The surface this binder covers is a mostly helical patch on a putative pterin-4-alpha-carbinolamine dehydratase from Pseudomonadota, where aromatic side chains and alanines lie alongside charged residues and the C-terminal loop. Every structure and binding outcome here comes from prediction, and none has been measured.

Target sequence: MVDTSAEDTIAPPLTLRHCRPRAREAALSAEMIAVLLEELPEWRVEGGVLTRLFAFGDYRETIAFVNASAWISQREDHHPELHVGYNRCQVQYVTHEVGGLSENDFICAAMLDALLARG

Starting minibinder, 81 residues: NEYEEAFEEFAEENEEEFEELVELAKKRGLDFSKEESKESAKAKVKEEAKALAKIVGGSVSAEEFKEMLKFNLQSLLNFLR

The predicted pose of the binder on its target:
């Protein structure tokens, strides 16, 4: 069973949720982060920041990804740090207003994963 | 395919924006091509749209693809304005 019945509840997939303001909320616990990371196998937490390196064939593809990601960031009003090279883009999420990671970081990370072709 | 159709619809729906893009580029001394025309601007944006189509490869709807293209065009216009 992909979603174990041990939890007895089912939250909607991350890509079906939406970011919202998190002011005055606590950062996610380490336990919750571990659970959410199970949905994001290509991402890792590095120094308290949710990180993935995306790789492409050339600069035009890299910039196309950057621009598509910006469309998501603006739609969700939650923005990552991007480190862009010729054929790579490192994406880093954190939620400064909670002093750590929030659900917003994971929602947006899942949305970026969903942009990519499955083939 | 549906992304090609979506691009053509996007281009038709945004004819005036492409005209504005050419004029704004001229004001900044930027040249899209030797011809500096709406058609050359559309051709360059079409090349960008092809790269986008390759990376999303069916993962987004044609409507979402058009929204991404419009977002990119509006972002460029806003920067140049």
């Amino acid at each position: 069973m992909v979603d174990t019945s041990a939890e007895d509840t089912i939250a909607p997939p991350l890509t079906l949720r939406h970011c919202r303001p998190r002011a005055r909320e606590a950062a996610l616990s380490a336990e919750m982060i571990a659970v959410l990371l199970e949905e994001l196998p290509e991402w890792r937490v590095e120094g308290g920041v949710l990180t993935r390196l995306f790789a492409f064939g050339d600069y035009r593809e890299t910039i196309a990804f950057v621009n598509a990601s910006a469309w998501i960031s603006q739609r969700e009003d939650h923005h990552p740090e991007l480190h862009v090279g010729y054929n790579r883009c490192q994406v880093q999420y954190v939620t400064h207003e909670v002093g750590g990671l929030s659900e917003n970081d994971f929602i947006c990370a899942a949305m970026l994963d969903a942009l990519l072709a499955r083939g | 395919n549906e992304y090609e159709e979506a691009f053509e619809e996007f281009a038709e729906e945004n004819e005036e924006e492409f005209e504005e893009l050419v004029e704004l580029a001229k004001k900044r001394g930027l040249d899209f091509s030797k011809e500096e025309s709406k058609e050359s601007a559309k051709a360059k944006v079409k090349e960008e749209a092809k790269a986008l189509a390759k990376i999303v490869g069916g993962s987004v709807s044609a409507e979402e693809f058009k929204e991404m293209l419009k977002f990119n065009l509006q972002s460029l216009l806003n920067f140049l304005r």

On the binder's helix 2, Glu47 and Lys54 form salt bridges with target Arg60 and Glu61, respectively, and Ala51 rests against that arginine. Binder Ile55 sits among target Phe56, Glu61, Ala64 and Phe65 and shares a backbone hydrogen bond with Ala117. In the following binder loop, Ser59 hydrogen-bonds to the backbone of target Leu116. On helix 3, Glu64, Glu67, Met68 and Phe71 gather around target Trp71, while binder Asn72 meets target Asn67.

Each candidate mutates the baseline, meaning the best binder so far.

## Candidate 1: L76E

L76E is predicted to be beneficial and joins the baseline. Neither leucine nor glutamate at this helix 3 position keeps in contact with the target, and the bridge from binder Glu47 to target Arg60 is lost, so the contacts don't explain the gain.

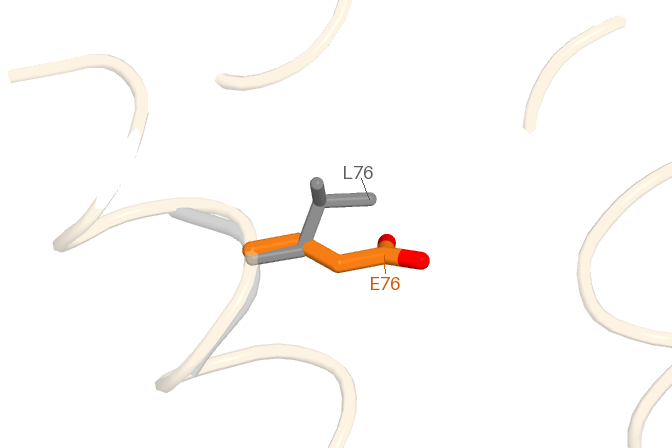
L76E, with the old side chain gray and the new one orange; target residues, blue in close-ups, are too distant to appear here. Here and below, any dashes link polar atoms that lie close in one sampled model; only those that persist from model to model count as bonds in the text.

## Candidate 2: I55W+G57V

The prediction for I55W+G57V is strongly deleterious. Ile55 fits against target Phe56 and Phe65, while the binder's loop residue Gly57 only grazes target Ala117. The mutant cannot be placed reliably on the target. Tryptophan may be too bulky, or the loop may need glycine's flexibility.

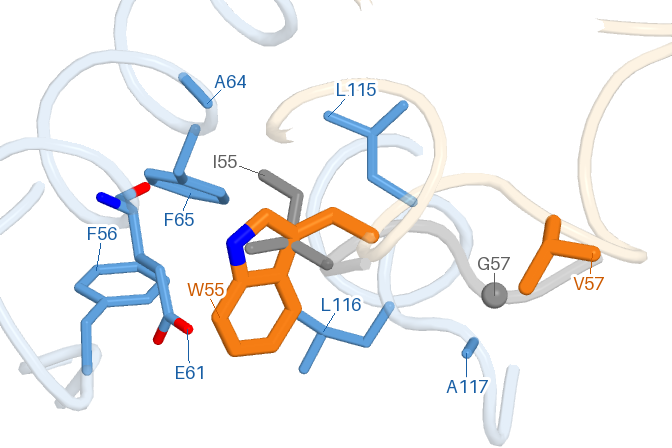
I55W+G57V near target Phe56, Phe65 and Ala117.

## Candidate 3: I55E+E67Q+M68I

Together, I55E+E67Q+M68I are predicted to be strongly deleterious. No convincing complex forms in the model. Binder positions 67 and 68 both lie against target Trp71 in the baseline, and position 55 occupies a largely nonpolar site. Burying a carboxylate there is a plausible cost, though this combination can't single it out.

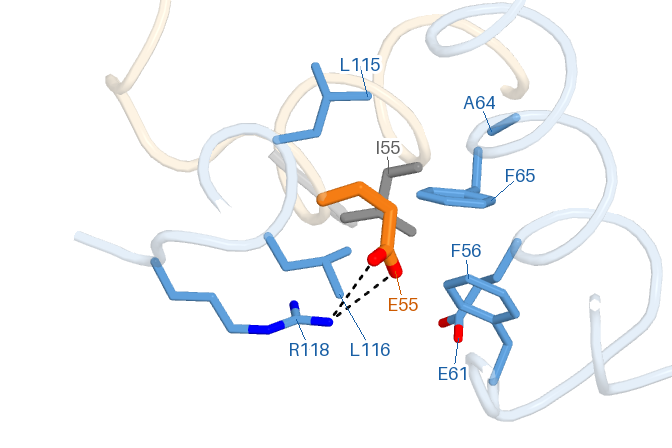
I55E among target Phe56, Glu61, Ala64 and Phe65.

## Candidate 4: E8K+E67Q

E8K+E67Q is predicted to be neutral, so neither mutation is kept. Position 8 on helix 1 has no lasting target contact either way, and Gln67 leans on target Trp71 as glutamate does. The charge at 67 therefore looks dispensable when a similarly shaped polar residue takes over.

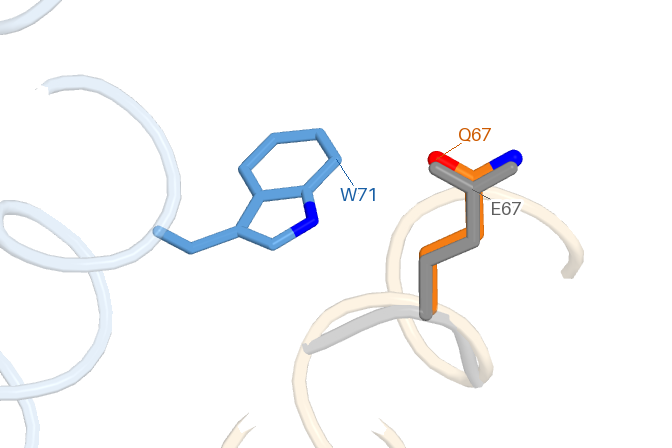
E67Q beside target Trp71.

## Candidate 5: M68I

On its own, M68I is predicted to be beneficial, and it is carried forward with L76E. Isoleucine keeps methionine's contact with target Trp71 and adds target Ala68, while binder Ile55 now also reaches target Leu116. A compact, branched side chain may seat helix 3 more snugly. With E67Q also apparently tolerated, I55E becomes the likeliest problem in candidate 3.

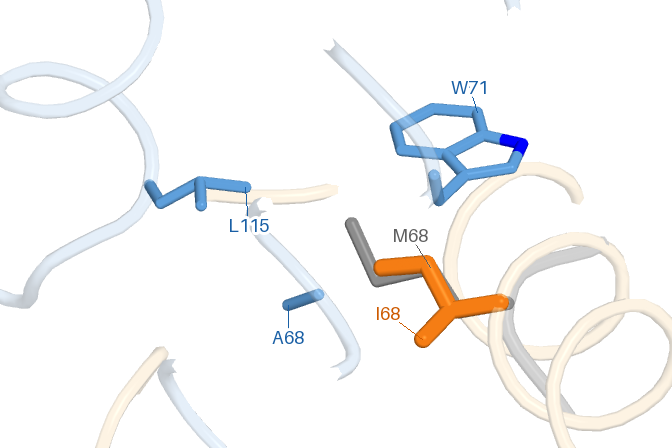
M68I with target Ala68, Trp71 and Leu115.

## Candidate 6: I55V+V60I

I55V+V60I comes out neutral in the prediction and is not adopted. Valine, one carbon smaller, holds on to target Phe56, Glu61 and Phe65 but gives up Ala64, Leu116 and the hydrogen bond to Ala117. Binder loop position 60 brushes target Leu115 before and after. Keeping a branched hydrophobe against the phenylalanines may be enough.

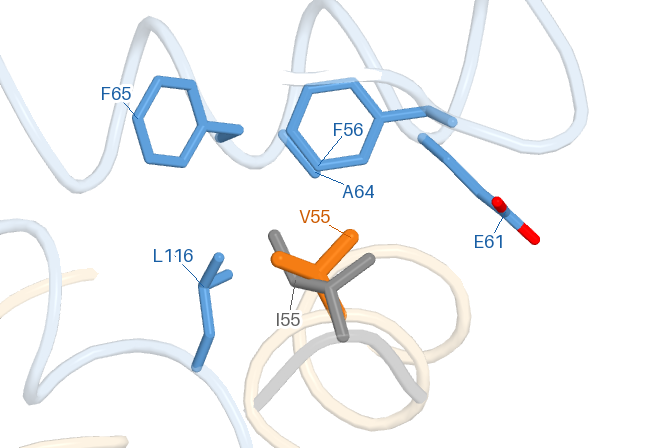
I55V amid target Phe56, Glu61, Ala64, Phe65 and Leu116.

## Candidate 7: L52Q+S59G+E67S

L52Q+S59G+E67S is predicted to be severely deleterious, and the binder's placement becomes uncertain. Gln52 puts a polar group where leucine lightly touches target Ala64 and Ala68. Gly59 has no hydroxyl to offer the backbone of target Leu116, and Ser67 has little length to lay against target Trp71. Any of these could contribute.

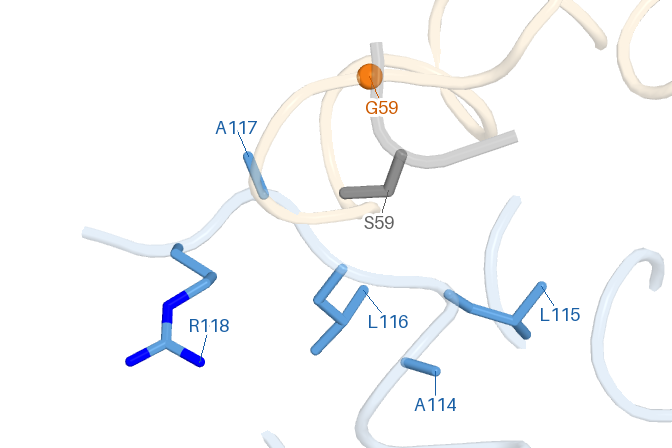
S59G, superimposed on the earlier design's pose, alongside target Ala114 through Arg118.

## Candidate 8: A51E+V56L+I68Y

A strongly deleterious effect is predicted for A51E+V56L+I68Y. In the baseline, Ala51 touches target Arg60, Val56 skims target Leu115 through Ala117, and Ile68 fits against target Ala68 and Trp71. The mutant has no dependable bound structure. Crowding by Tyr68 or Leu56 is conceivable, and any attraction between Glu51 and the arginine seems insufficient to compensate.

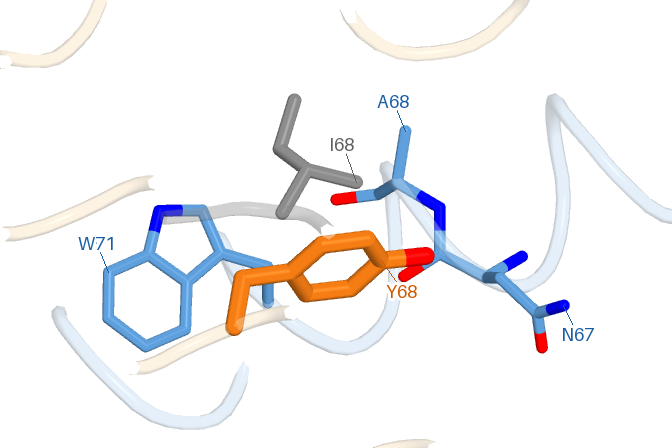
I68Y near target Asn67, Ala68 and Trp71.

## Candidate 9: S59M

S59M is predicted to be strongly deleterious. Methionine spreads from the binder loop across target Leu116, Ala117 and Arg118, but serine's hydrogen bond to the Leu116 backbone disappears. A small, well-placed hydroxyl appears to be worth more here than broader contact.

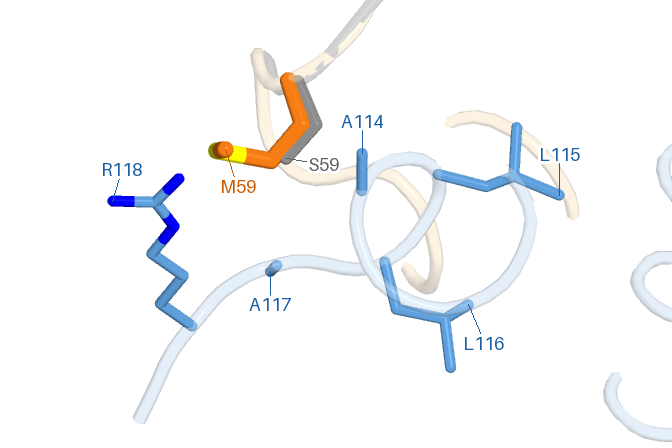
S59M next to target Leu116, Ala117 and Arg118.

## Candidate 10: A51N+I55L+I68Y

For A51N+I55L+I68Y, the predicted effect is heavily deleterious. No trustworthy binding arrangement emerges. Asn51 changes the residue facing target Arg60, Leu55 moves the branch point beside the target's phenylalanines, and Tyr68 brings a large ring to the site by target Trp71. Candidate 8 shares I68Y, which makes it suspect without isolating it.

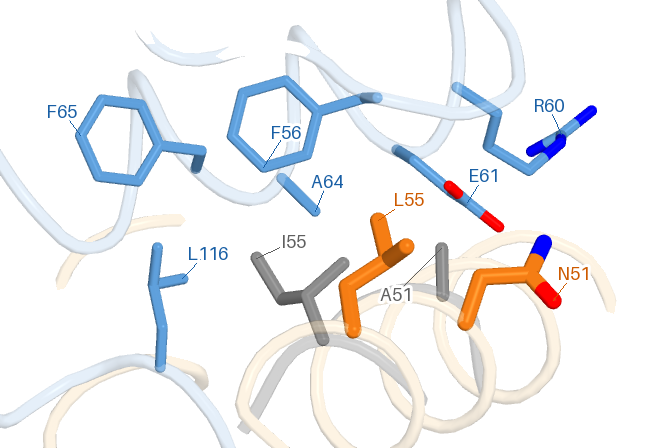
A51N+I55L, overlaid on the earlier design's pose, with target Phe56, Arg60, Glu61 and Phe65.

## Candidate 11: E67Y+I68L+N72H

E67Y+I68L+N72H is predicted to be strongly deleterious. Leu68 retains target Ala68 and Trp71, and His72 adds a hydrogen bond to target Asn67 and contact with target Ala64. Binder Glu48 and Ser59 also pick up target Arg60 and Leu115, respectively.

However, Tyr67 and binder Glu64 both lose hold of target Trp71, and binder Ile55 loses target Ala64 and Leu116. Those losses may outweigh the new polar interactions.

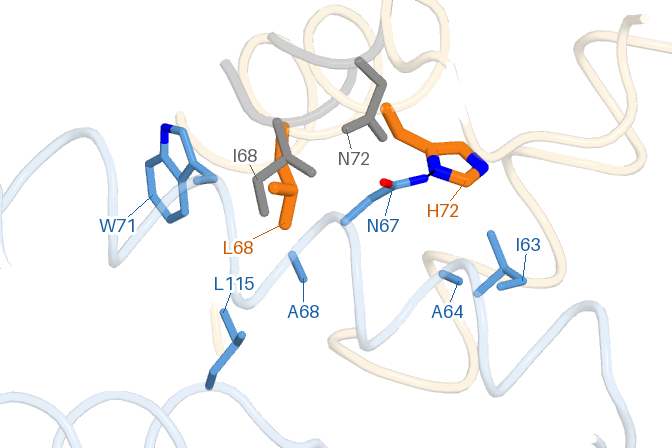
I68L+N72H with target Ala64, Asn67, Ala68 and Trp71.

## Candidate 12: E67L

The single mutation E67L is predicted to be severely deleterious. Glu67 lies against target Trp71, whereas the leucine variant finds no well-defined placement. A hydrophobe might seem a natural partner for tryptophan, but this spot may need a slender stem with a polar tip, which both glutamate and glutamine provide.

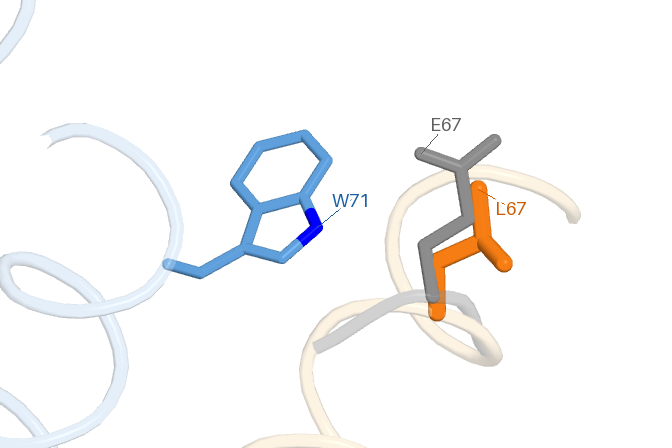
E67L next to target Trp71.

## Candidate 13: L52A

L52A is strongly deleterious by prediction. Leu52 makes only glancing contact with target Ala64 and Ala68, yet trimming it leaves no credible complex. Its bulk may support the binder's own helix packing or fill space at the edge of the interface.

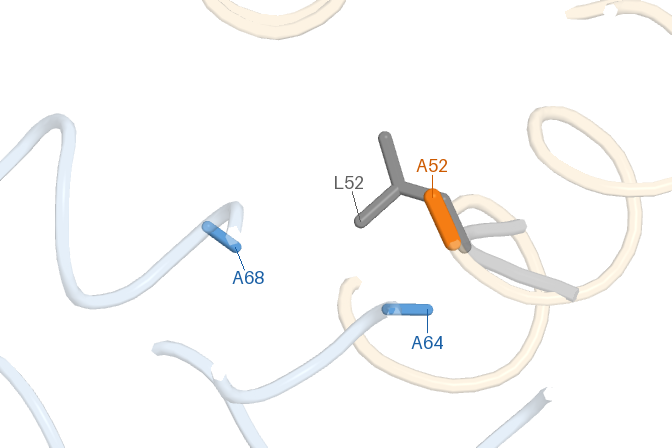
L52A opposite target Ala64 and Ala68.

## Candidate 14: I55A

I55A is predicted to be highly deleterious, with the binder no longer settling clearly on the target. A lone methyl group probably cannot fill the space isoleucine occupies among target Phe56, Phe65 and Leu116. Set beside the valine in candidate 6, this suggests a minimum size for position 55.

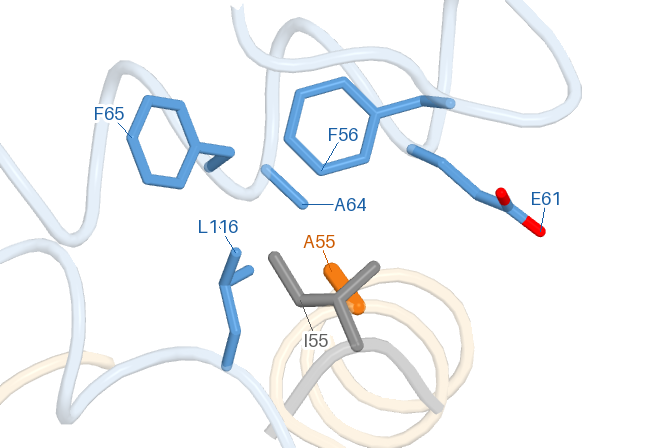
I55A with target Phe56, Phe65 and Leu116.

## Candidate 15: E67I

The predicted effect of E67I is strongly deleterious. As with leucine, replacing the glutamate against target Trp71 leaves the complex unresolved. Both branched hydrophobes fare poorly alone, supporting the idea that position 67 needs a flexible, polar-ended side chain.

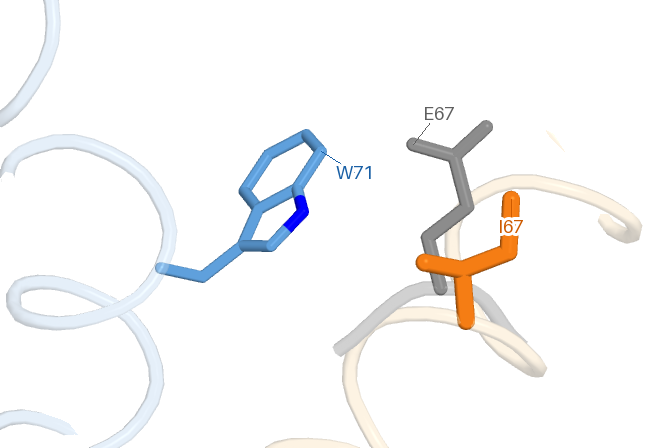
E67I alongside target Trp71.

## Candidate 16: L52V

L52V is predicted to be sharply deleterious. Valine still grazes target Ala64 but no longer reaches Ala68. Binder Val56 gains contact with target Leu115, while Ile55 loses target Ala64 and Leu116. Taken with L52A, this suggests that leucine's length helps hold helix 2 where Ile55 fits best.

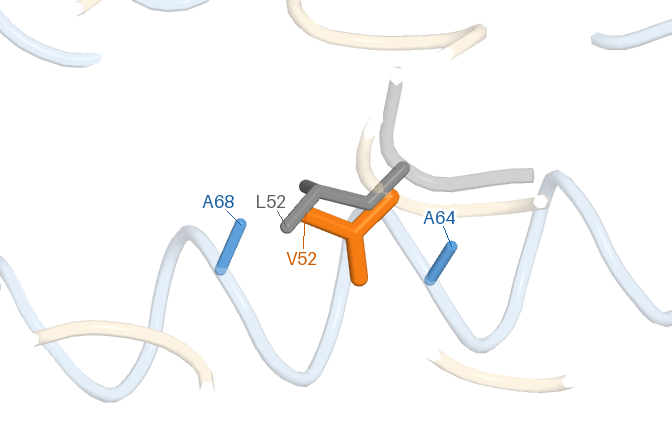
L52V facing target Ala64 and Ala68.

## Candidate 17: E48D+A51Y

E48D+A51Y is predicted to be beneficial, and both mutations enter the baseline. Glu48 hardly engages target Arg60, but the shorter Asp48 forms a salt bridge with it. Tyr51 extends alanine's contact with that arginine to target Glu61, plausibly by laying its ring along their aliphatic stems. Either helix 2 mutation, or both, could account for the gain.

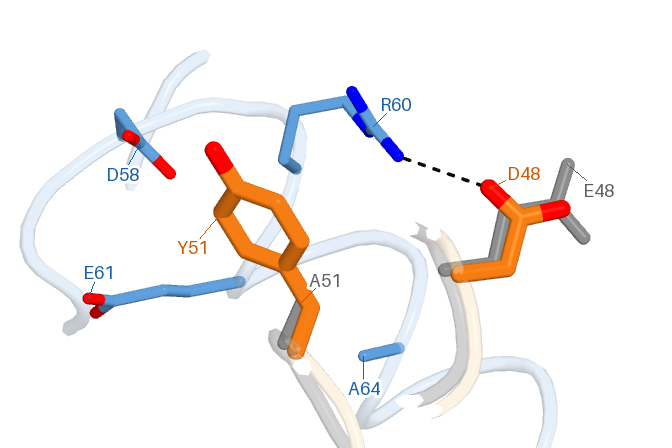
E48D+A51Y near target Asp58, Arg60, Glu61 and Ala64.

## Candidate 18: S33E+E47D+N78D

The prediction for S33E+E47D+N78D is beneficial, and all three are kept. Asp47 turns glutamate's marginal contact with target Arg60 into a salt bridge, beside the one from binder Asp48. Positions 33, in a loop, and 78, on helix 3, have no persistent target contact before or after. The bridge is the most visible explanation, but E47D is not tested alone.

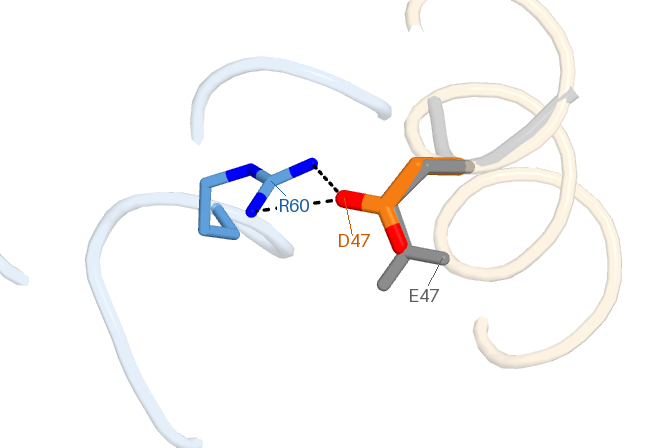
E47D beside target Arg60.

## What the target wants

The best design carries S33E+E47D+E48D+A51Y+M68I+L76E+N78D. It is predicted to be a large improvement on the start, with a confidently modelled interface.

Final sequence: NEYEEAFEEFAEENEEEFEELVELAKKRGLDFEKEESKESAKAKVKDDAKYLAKIVGGSVSAEEFKEILKFNLQSELDFLR

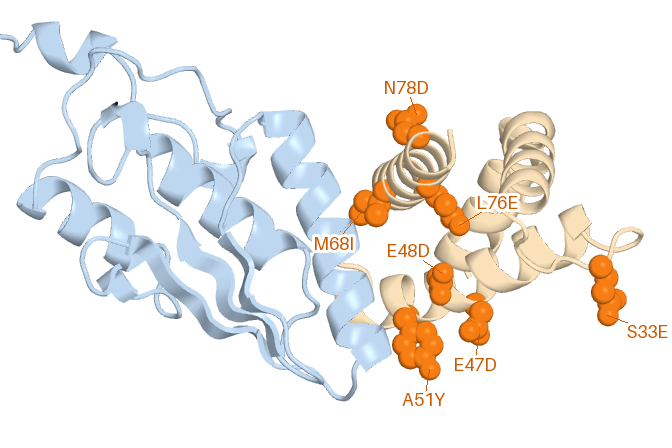
The whole final complex, with the target pale blue, the binder pale orange and side chains that differ from the start as orange spheres.

At the target's charged edge, the predictions favor aspartates at binder positions 47 and 48 paired with target Arg60, Tyr51 across target Arg60 and Glu61, and Lys54 bridging to that glutamate. The site by target Phe56 and Phe65 suits isoleucine at binder position 55, with valine apparently tolerated and Leu52 kept nearby. Along the target's C-terminal segment, binder Ser59 supplies a hydrogen bond, flanked by Val56 and Val60. Around target Trp71, the favored binder residues are Glu64, Ile68 and Phe71, with glutamate or glutamine at 67.

The predictions argue against shortening Leu52, reducing Ile55 to alanine, swapping Ser59 for methionine or placing a branched hydrophobe at 67. Tryptophan, glutamate or leucine at 55 and tyrosine at 67 or 68 also look risky, though each appears only alongside other mutations.